# Side-chain changes in a minibinder against RecX

A proline, with its rigid, nonpolar ring, sits amid a helical site on regulatory protein RecX from Muribaculaceae. Nearby lie a leucine, a valine, a tyrosine and several arginines. Every structure and outcome here is a prediction, and none rests on a binding measurement.

Target sequence: MISKKTEISPDKALERLEALCAKSERCTEEVRRKLYAWRIGPEDIDSIISSLKERRYIDDERFAHAYVRDKWLFSHWGRRKILMGLAAKRIPSDMAKEAVDEEIDQDRYYAGLLHAACARLLRLGGVEAGYEGGTKVLRSLVSAGYEPSLAARAVREAAMQIADEAEVYGGESD

Starting binder, 64 residues: MTDEERLKALSRSQLIKMVRAHEGQRELLALAGQDVEDLTNDEIIEVLIVLVPDPKGKRLLASY

A model of the two together, with the target as the first chain:
Amino acid sequence: MISKKTEISPDKALERLEALCAKSERCTEEVRRKLYAWRIGPEDIDSIISSLKERRYIDDERFAHAYVRDKWLFSHWGRRKILMGLAAKRIPSDMAKEAVDEEIDQDRYYAGLLHAACARLLRLGGVEAGYEGGTKVLRSLVSAGYEPSLAARAVREAAMQIADEAEVYGGESD
Amino acid sequence: MTDEERLKALSRSQLIKMVRAHEGQRELLALAGQDVEDLTNDEIIEVLIVLVPDPKGKRLLASY
């Protein structure tokens, strides 16, 4: 009987996955989901995953580090959201925490958070954003995955910087 | 005395009660999936300082 379009041999599945993993980092869970979608049997799934790991096409530790860099630097996520994303991909908690601790420089993390707080407050009117604007910015930063206490500090510092600039240079330009 | 100085003078149980009495603080921590009991006193103070200017927050702080 002719096989269906969605069914491929285990050897072809391995070959396709090697090509996909060569283009971008993938974790074990992502590969497993693809093999399920291709209707590969359970024993062959385990064999293919073992082969990919043995040949270093996938490596969950390597994936976790790449994921942290990508989400922090390009998606502008805070640590909490990055950790939740890694957990959803079944990365072990200790491995995820280690990747976050190694890849995220604390000074740069806070500087970026403070910059985002400033930019968001300015969009809401700077000094005119008031308490309500500060609360809105704080909630948005926490939703992006930043720790509530750190985000609160950044919003307060951003508000003080904006207020100080308005007082020192006047408010003539708006 | 500044609000920050007043907050730093409070006990942990008072800080926790203040967060629990303020809907905005409770909602913020719930958004982050955190329990106030998991935060240090300094972390609680940072959250409270931003939201204390709210009239309810000022009344809560003044009651201590």
């Amino acid at each position: 009987m002719i096989s269906k379009k969605t069914e491929i041999s285990p050897d072809k599945a391995l070959e396709r996955l090697e090509a996909l993993c060569a283009k971008s980092e993938r974790c074990t869970e992502e590969v497993r989901r693809k093999l399920y979608a291709w209707r590969i049997g359970p024993e062959d799934i385990d064999s293919i995953i073992s082969s990919l790991k043995e040949r270093r096409y996938i490596d969950d530790e390597r994936f976790a580090h790449a994921y942290v860099r990508d989400k922090w630097l390009f998606s502008h996520w805070g640590r909490r959201k990055i950790l939740m994303g890694l957990a959803a991909k079944r990365i072990p908690s200790d491995m995820a925490k280690e990747a976050v601790d190694e890849e995220i420089d604390q000074d740069r993390y806070y500087a970026g958070l403070l910059h985002a707080a400033c930019a968001r407050l300015l969009r809401l009117g700077g000094v005119e954003a008031g308490y309500e604007g500060g609360t809105k910015v704080l909630r948005s930063l926490v939703s992006a995955g930043y720790e509530p206490s750190l985000a609160a500090r950044a919003v307060r510092e951003a508000a003080m910087q904006i207020a100080d600039e308005a007082e020192v240079y006047g408010g003539e330009s708006d | 005395m500044t609000d920050e100085e007043r907050l730093k003078a409070l006990s942990r149980s008072q800080l926790i009660k203040m967060v629990r009495a303020h809907e905005g603080q409770r909602e913020l921590l719930a958004l982050a999936g955190q329990d106030v009991e998991d935060l240090t006193n300094d972390e609680i103070i940072e959250v409270l300082i931003v939201l204390v200017p709210d009239p309810k927050g000022k009344r809560l702080l003044a009651s201590y």

The binder faces the site mainly with helices 3 and 4. Each candidate carries binder mutations and is compared with the parent sequence, the best design up to that point. Mutations carry forward only when a candidate becomes the parent sequence.

## p.Glu46Ala + p.Val47Trp

What happens when one helix 4 side chain shrinks and its neighbor grows?

Result: The pair is expected to reduce affinity greatly. Glu46 forms salt bridges with target Arg153 and Arg156, while Val47 rests against target Pro148 and Ser149. The candidate cannot be placed reliably on RecX. Lost charge pairing, crowding or both could be responsible.

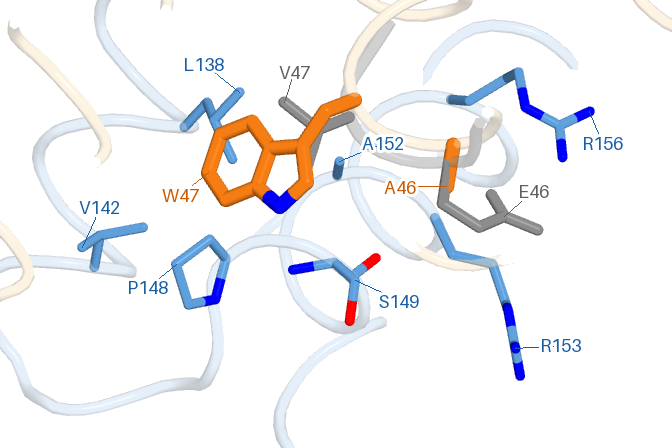
p.Glu46Ala + p.Val47Trp is overlaid on the parent pose, with old side chains gray, new ones orange and target residues, including Pro148, Arg153 and Arg156, blue. Here and below, any dashes link polar atoms that lie close in one sampled model; the discussion ignores those that don't recur across predictions.

## p.Asp54Gly

How does glycine fare in the loop after helix 4?

Result: It is expected to enhance affinity, and this candidate becomes the parent sequence. Asp54 lies against target Tyr131, whereas glycine only grazes it. Binder Leu51 gains a backbone hydrogen bond to that tyrosine, while helix 3 loses some contacts and reaches target Ser143. Removing a charge beside the aromatic ring may help.

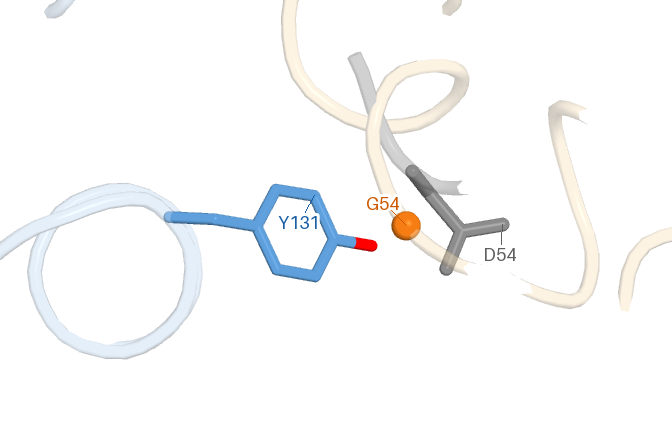
p.Asp54Gly appears beside target Tyr131.

## p.Glu4Tyr

What does a tyrosine do in helix 1?

Result: The mutation is expected to reduce affinity. Glu4 pairs with target Arg156 in the parent sequence, but neutral tyrosine finds no lasting partner. The backbone hydrogen bond from binder Leu51 to target Tyr131 also disappears, so either loss may matter.

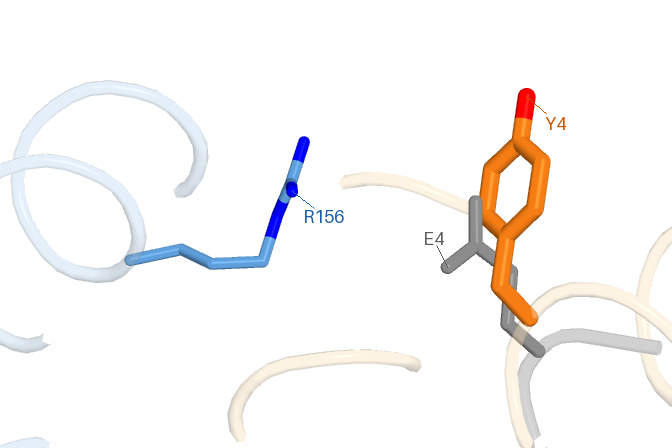
p.Glu4Tyr is drawn with target Arg156.

## p.Leu51Phe + p.Pro53Gln

What follows from placing phenylalanine and glutamine near the end of helix 4?

Result: Together they are expected to enhance affinity greatly, and both enter the parent sequence. Position 51 trades its backbone hydrogen bond for packing against target Thr135 and Leu138, whose methyl groups plausibly suit a broad ring. Gln53 keeps proline's contact with target Tyr131, and binder Leu29 regains target Pro148. This comparison cannot divide the credit.

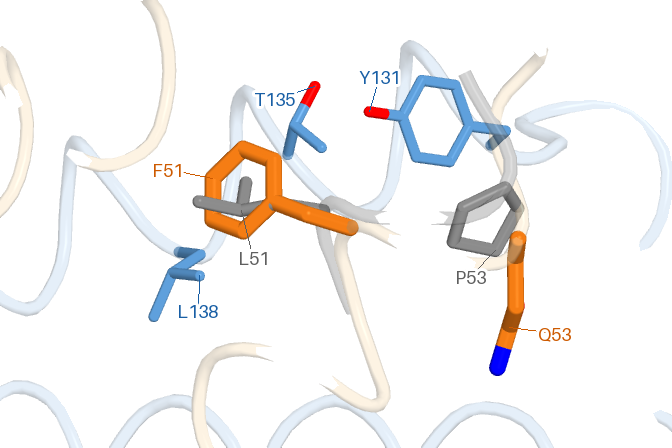
p.Leu51Phe + p.Pro53Gln is shown with target Tyr131, Thr135 and Leu138.

## p.Gly54Asp

What if aspartate returns to the loop?

Result: A large reduction in affinity is expected. Aspartate again lies against target Tyr131, which glycine hardly reaches. Both comparisons at this position favor glycine, perhaps for its backbone freedom or because the ring shields aspartate's charge from water.

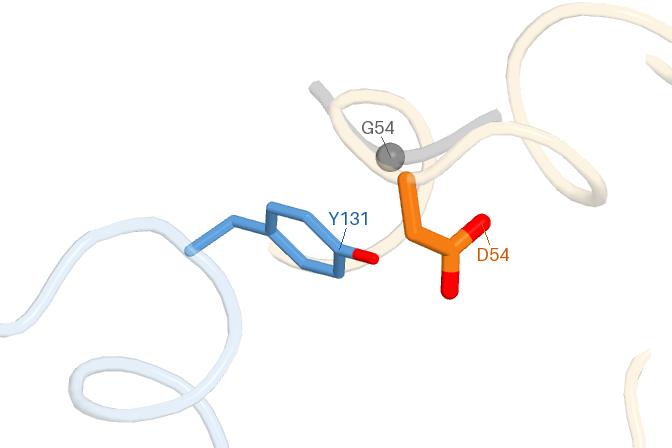
Target Tyr131 accompanies p.Gly54Asp.

## p.Ala32Trp

How does a large ring compare with alanine in helix 3?

Result: Tryptophan is expected to reduce affinity. It retains alanine's backbone hydrogen bond to target Arg80 and contact with Pro148, adding packing against Arg80 and Glu147. However, binder Gln34 loses target Pro148, suggesting that the ring disturbs the neighboring fit.

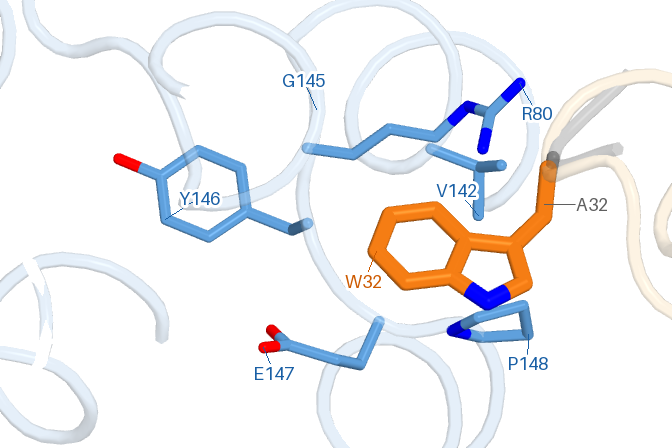
p.Ala32Trp appears among target residues including Arg80, Glu147 and Pro148.

## p.Glu43Gln + p.Gln53Leu

What comes of making helix 4 less polar?

Result: This candidate is expected to reduce affinity sharply. Position 43 still meets target Ser149, but Leu53 only skims target Tyr131, where glutamine packs. Either the looser contact or the loss of negative charge near an arginine-rich site could contribute.

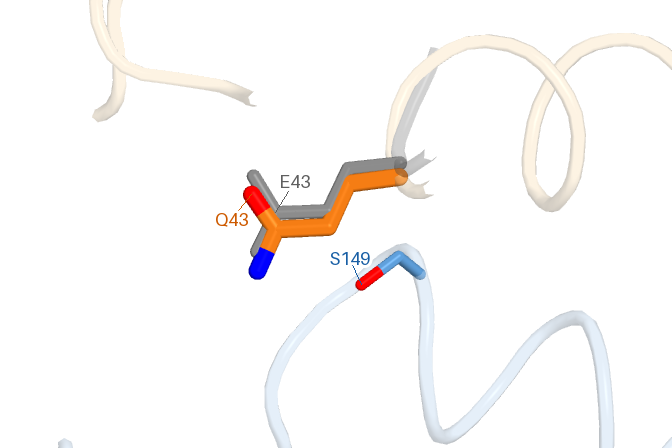
p.Glu43Gln is shown beside target Ser149.

## p.Leu29Met

How does flexible methionine compare with branched leucine in helix 3?

Result: Predicted affinity is essentially unchanged, and the parent sequence stays. Methionine gives up most of leucine's contact with target Pro148, which binder Gln34 also leaves. New contacts from binder Gly33 and Gln34 to target Arg80 may compensate.

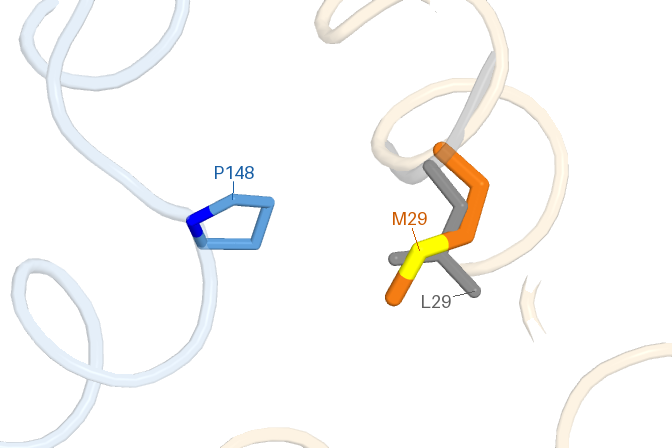
p.Leu29Met is drawn with target Pro148.

## p.Phe51Thr

What does a small polar residue do at this helix 4 position?

Result: Threonine is expected to reduce affinity greatly. Phenylalanine's packing against target Thr135 and Leu138 gives way to a faint contact with Tyr131. Threonine may be too short, too polar or both.

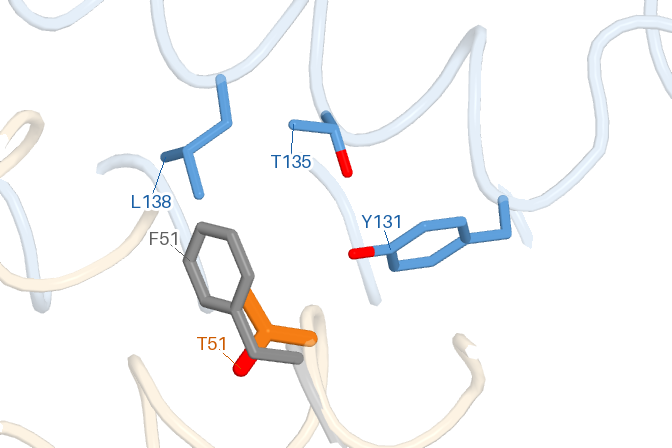
p.Phe51Thr appears with target Tyr131, Thr135 and Leu138.

## p.Phe51Val

And valine, similar to threonine in shape but nonpolar?

Result: It too is expected to reduce affinity greatly. Valine likewise misses target Thr135 and Leu138 and merely brushes Tyr131. The shared outcome suggests that position 51 needs reach as well as nonpolar character.

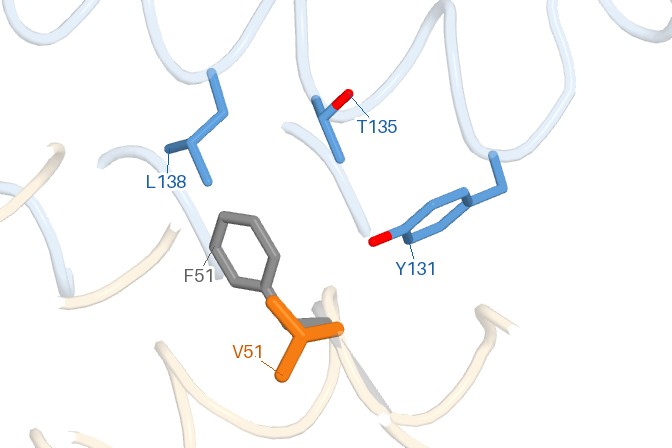
Target Tyr131, Thr135 and Leu138 accompany p.Phe51Val.

## p.Ile49Leu

Does moving a side-chain branch in helix 4 matter?

Result: The mutation is expected to enhance affinity and joins the parent sequence. Both isomers lie against target Arg156, but binder Val50 now reaches that arginine too. Leucine generally suits helices better and may allow a closer fit along arginine's hydrocarbon stem.

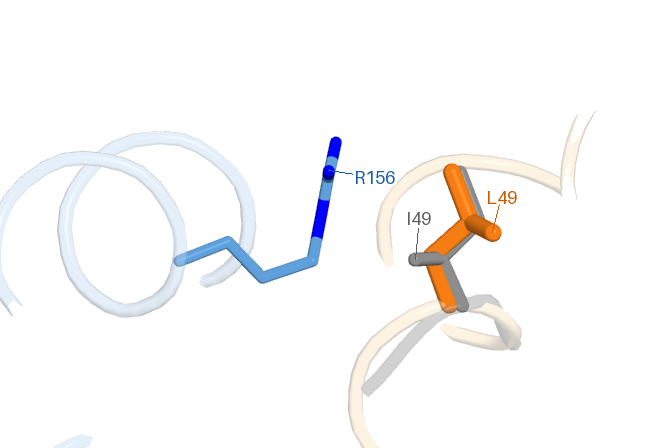
p.Ile49Leu is shown beside target Arg156.

## p.Lys17Gln

What is the effect of removing a positive charge from helix 2?

Result: Affinity is expected to stay about level, so lysine remains. Neither side chain holds a contact with the target, consistent with a position outside the interface.

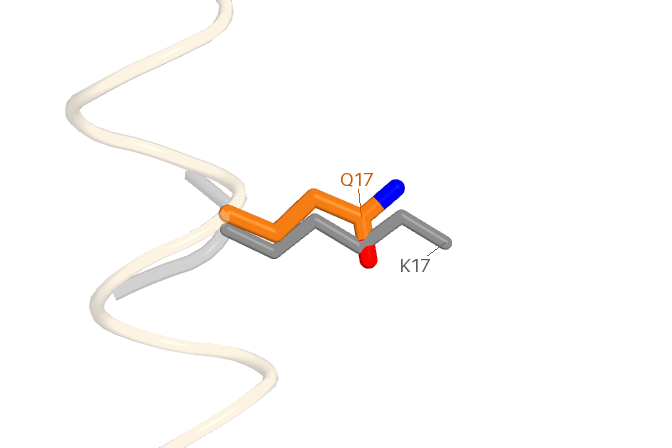
p.Lys17Gln appears with no target residue near enough to draw.

## p.Ala32Gln

How does a longer polar side chain fare at this helix 3 position?

Result: Little change in affinity is expected, and alanine stays. Glutamine, like alanine, meets target Arg80 and Pro148. It adds packing against target Val142 and hydrogen bonds to the backbone of Val142 and Tyr146. These may only repay the cost of drawing an amide out of water.

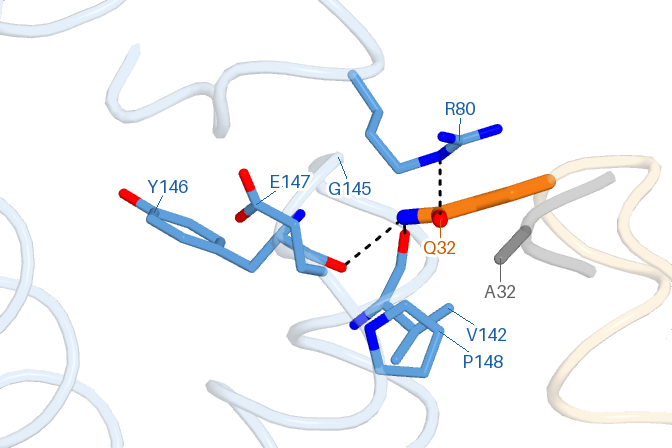
p.Ala32Gln is drawn among target residues including Arg80, Val142, Tyr146 and Pro148.

## p.Val47Tyr

What if an aromatic ring replaces this helix 4 valine?

Result: Reduced affinity is expected. Tyrosine keeps valine's contact with target Pro148, but binder Glu46 loses its salt bridge to target Arg153, and binder Ala32 stops packing against target Arg80. The added bulk may nudge both helices out of place.

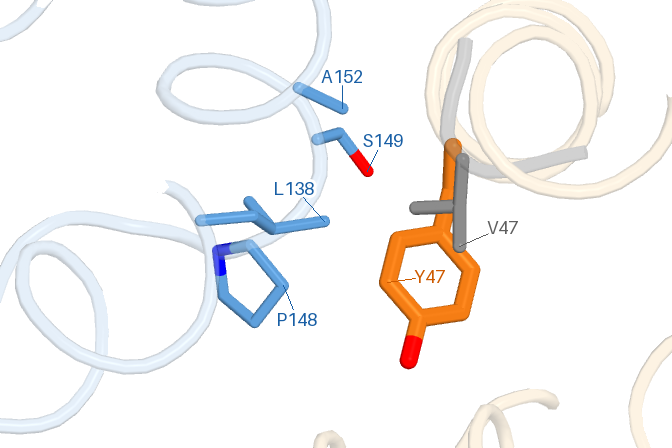
p.Val47Tyr appears with target Leu138, Pro148, Ser149 and Ala152.

## p.Leu29Gly

What happens without a side chain at this helix 3 position?

Result: Glycine is expected to reduce affinity severely. Contact with target Pro148 vanishes here, and binder Leu28 leaves target Leu138, Arg139 and Val142. Other contacts form, but binder Arg26 approaches the like-charged target Arg139. Since methionine is tolerated with little Pro148 contact, glycine may act mainly by loosening the helix.

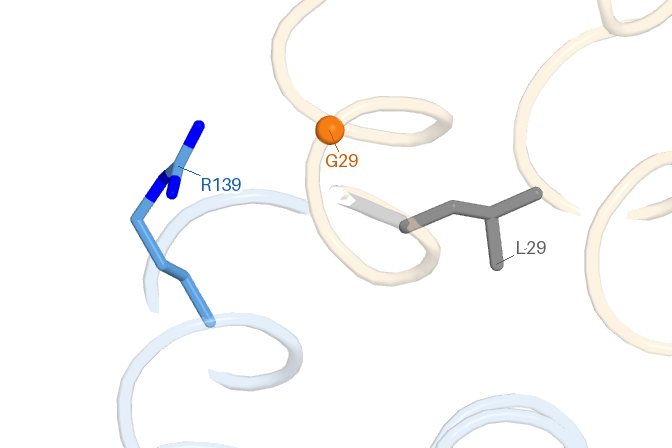
p.Leu29Gly is shown with target Arg139, the parent binder overlaid on the new pose.

## p.Phe51Leu + p.Gln53Ile

How do branched aliphatic residues fare near the end of helix 4?

Result: The combination is expected to reduce affinity greatly. Position 51 loses target Thr135 and Leu138, position 53 loosens from target Tyr131, and both new residues only graze that tyrosine. This fits the other replacements of Phe51, although neither mutation is isolated here.

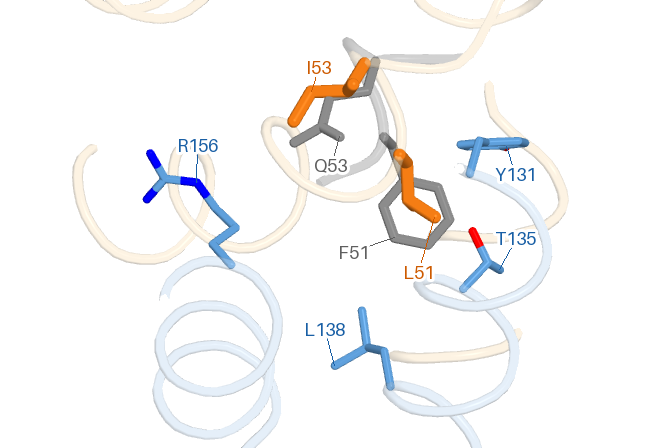
p.Phe51Leu + p.Gln53Ile is drawn with target Tyr131, Thr135, Leu138 and Arg156.

## p.Leu28Trp + p.Glu46Thr

What follows from changing helices 3 and 4 together?

Result: A steep reduction in affinity is expected. Leu28 nestles against target Leu138, Arg139 and Val142, and Glu46 pairs with target Arg153 and Arg156. The candidate has no dependable bound arrangement, so crowding by tryptophan and lost salt bridges remain possible explanations only.

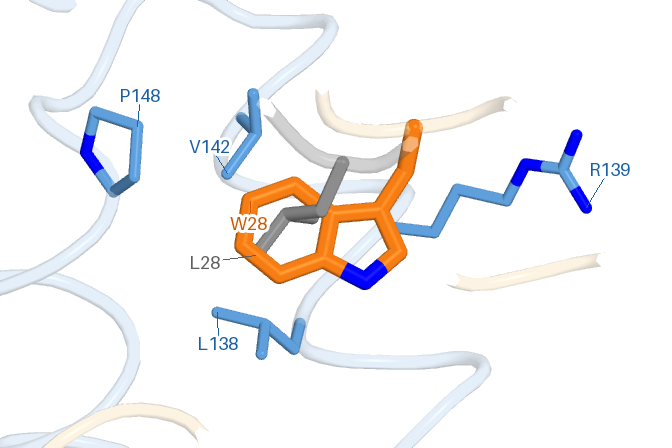
p.Leu28Trp appears with target Leu138, Arg139, Val142 and Pro148.

## p.Ile49Leu + p.Leu51Phe + p.Pro53Gln + p.Asp54Gly

Which design ranks highest overall?

It is the one carrying these four mutations, which together are expected to enhance affinity greatly over the start. Its interface is modelled with confidence.

Final sequence: MTDEERLKALSRSQLIKMVRAHEGQRELLALAGQDVEDLTNDEIIEVLLVFVQGPKGKRLLASY

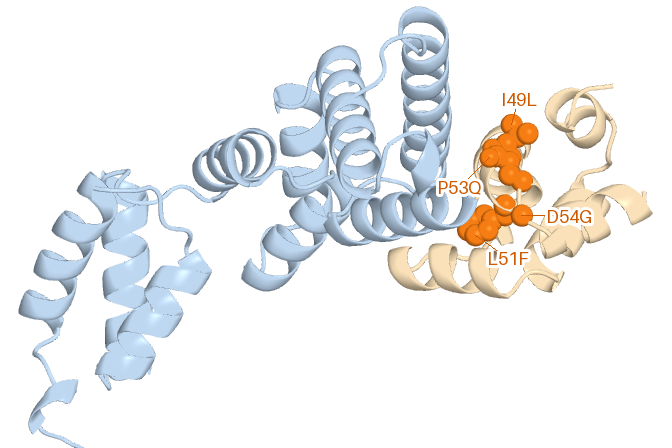
The final complex shows the target in pale blue and the binder in pale orange, with side chains that differ from the start as orange spheres.

What does this target want from a binder?

The predictions favor a nonpolar face supported by acidic side chains. On helix 3, Leu28, Leu29 and Leu31 cover the target patch of Leu138, Arg139, Val142 and Pro148, while alanine suffices at position 32 for a backbone hydrogen bond to target Arg80. On helix 4, they favor phenylalanine at 51 against target Thr135 and Leu138, compact valine at 47, and leucine at 49, which lies with Val50 against target Arg156. Glycine is preferred at 54. Binder Glu46 pairs with target arginines and binder Gln53 meets target Tyr131, though neither position is tested alone.

The predictions disfavor aromatic bulk at binder positions 32 and 47, short side chains at 51, glycine at 29, aspartate at 54 and tyrosine in place of Glu4.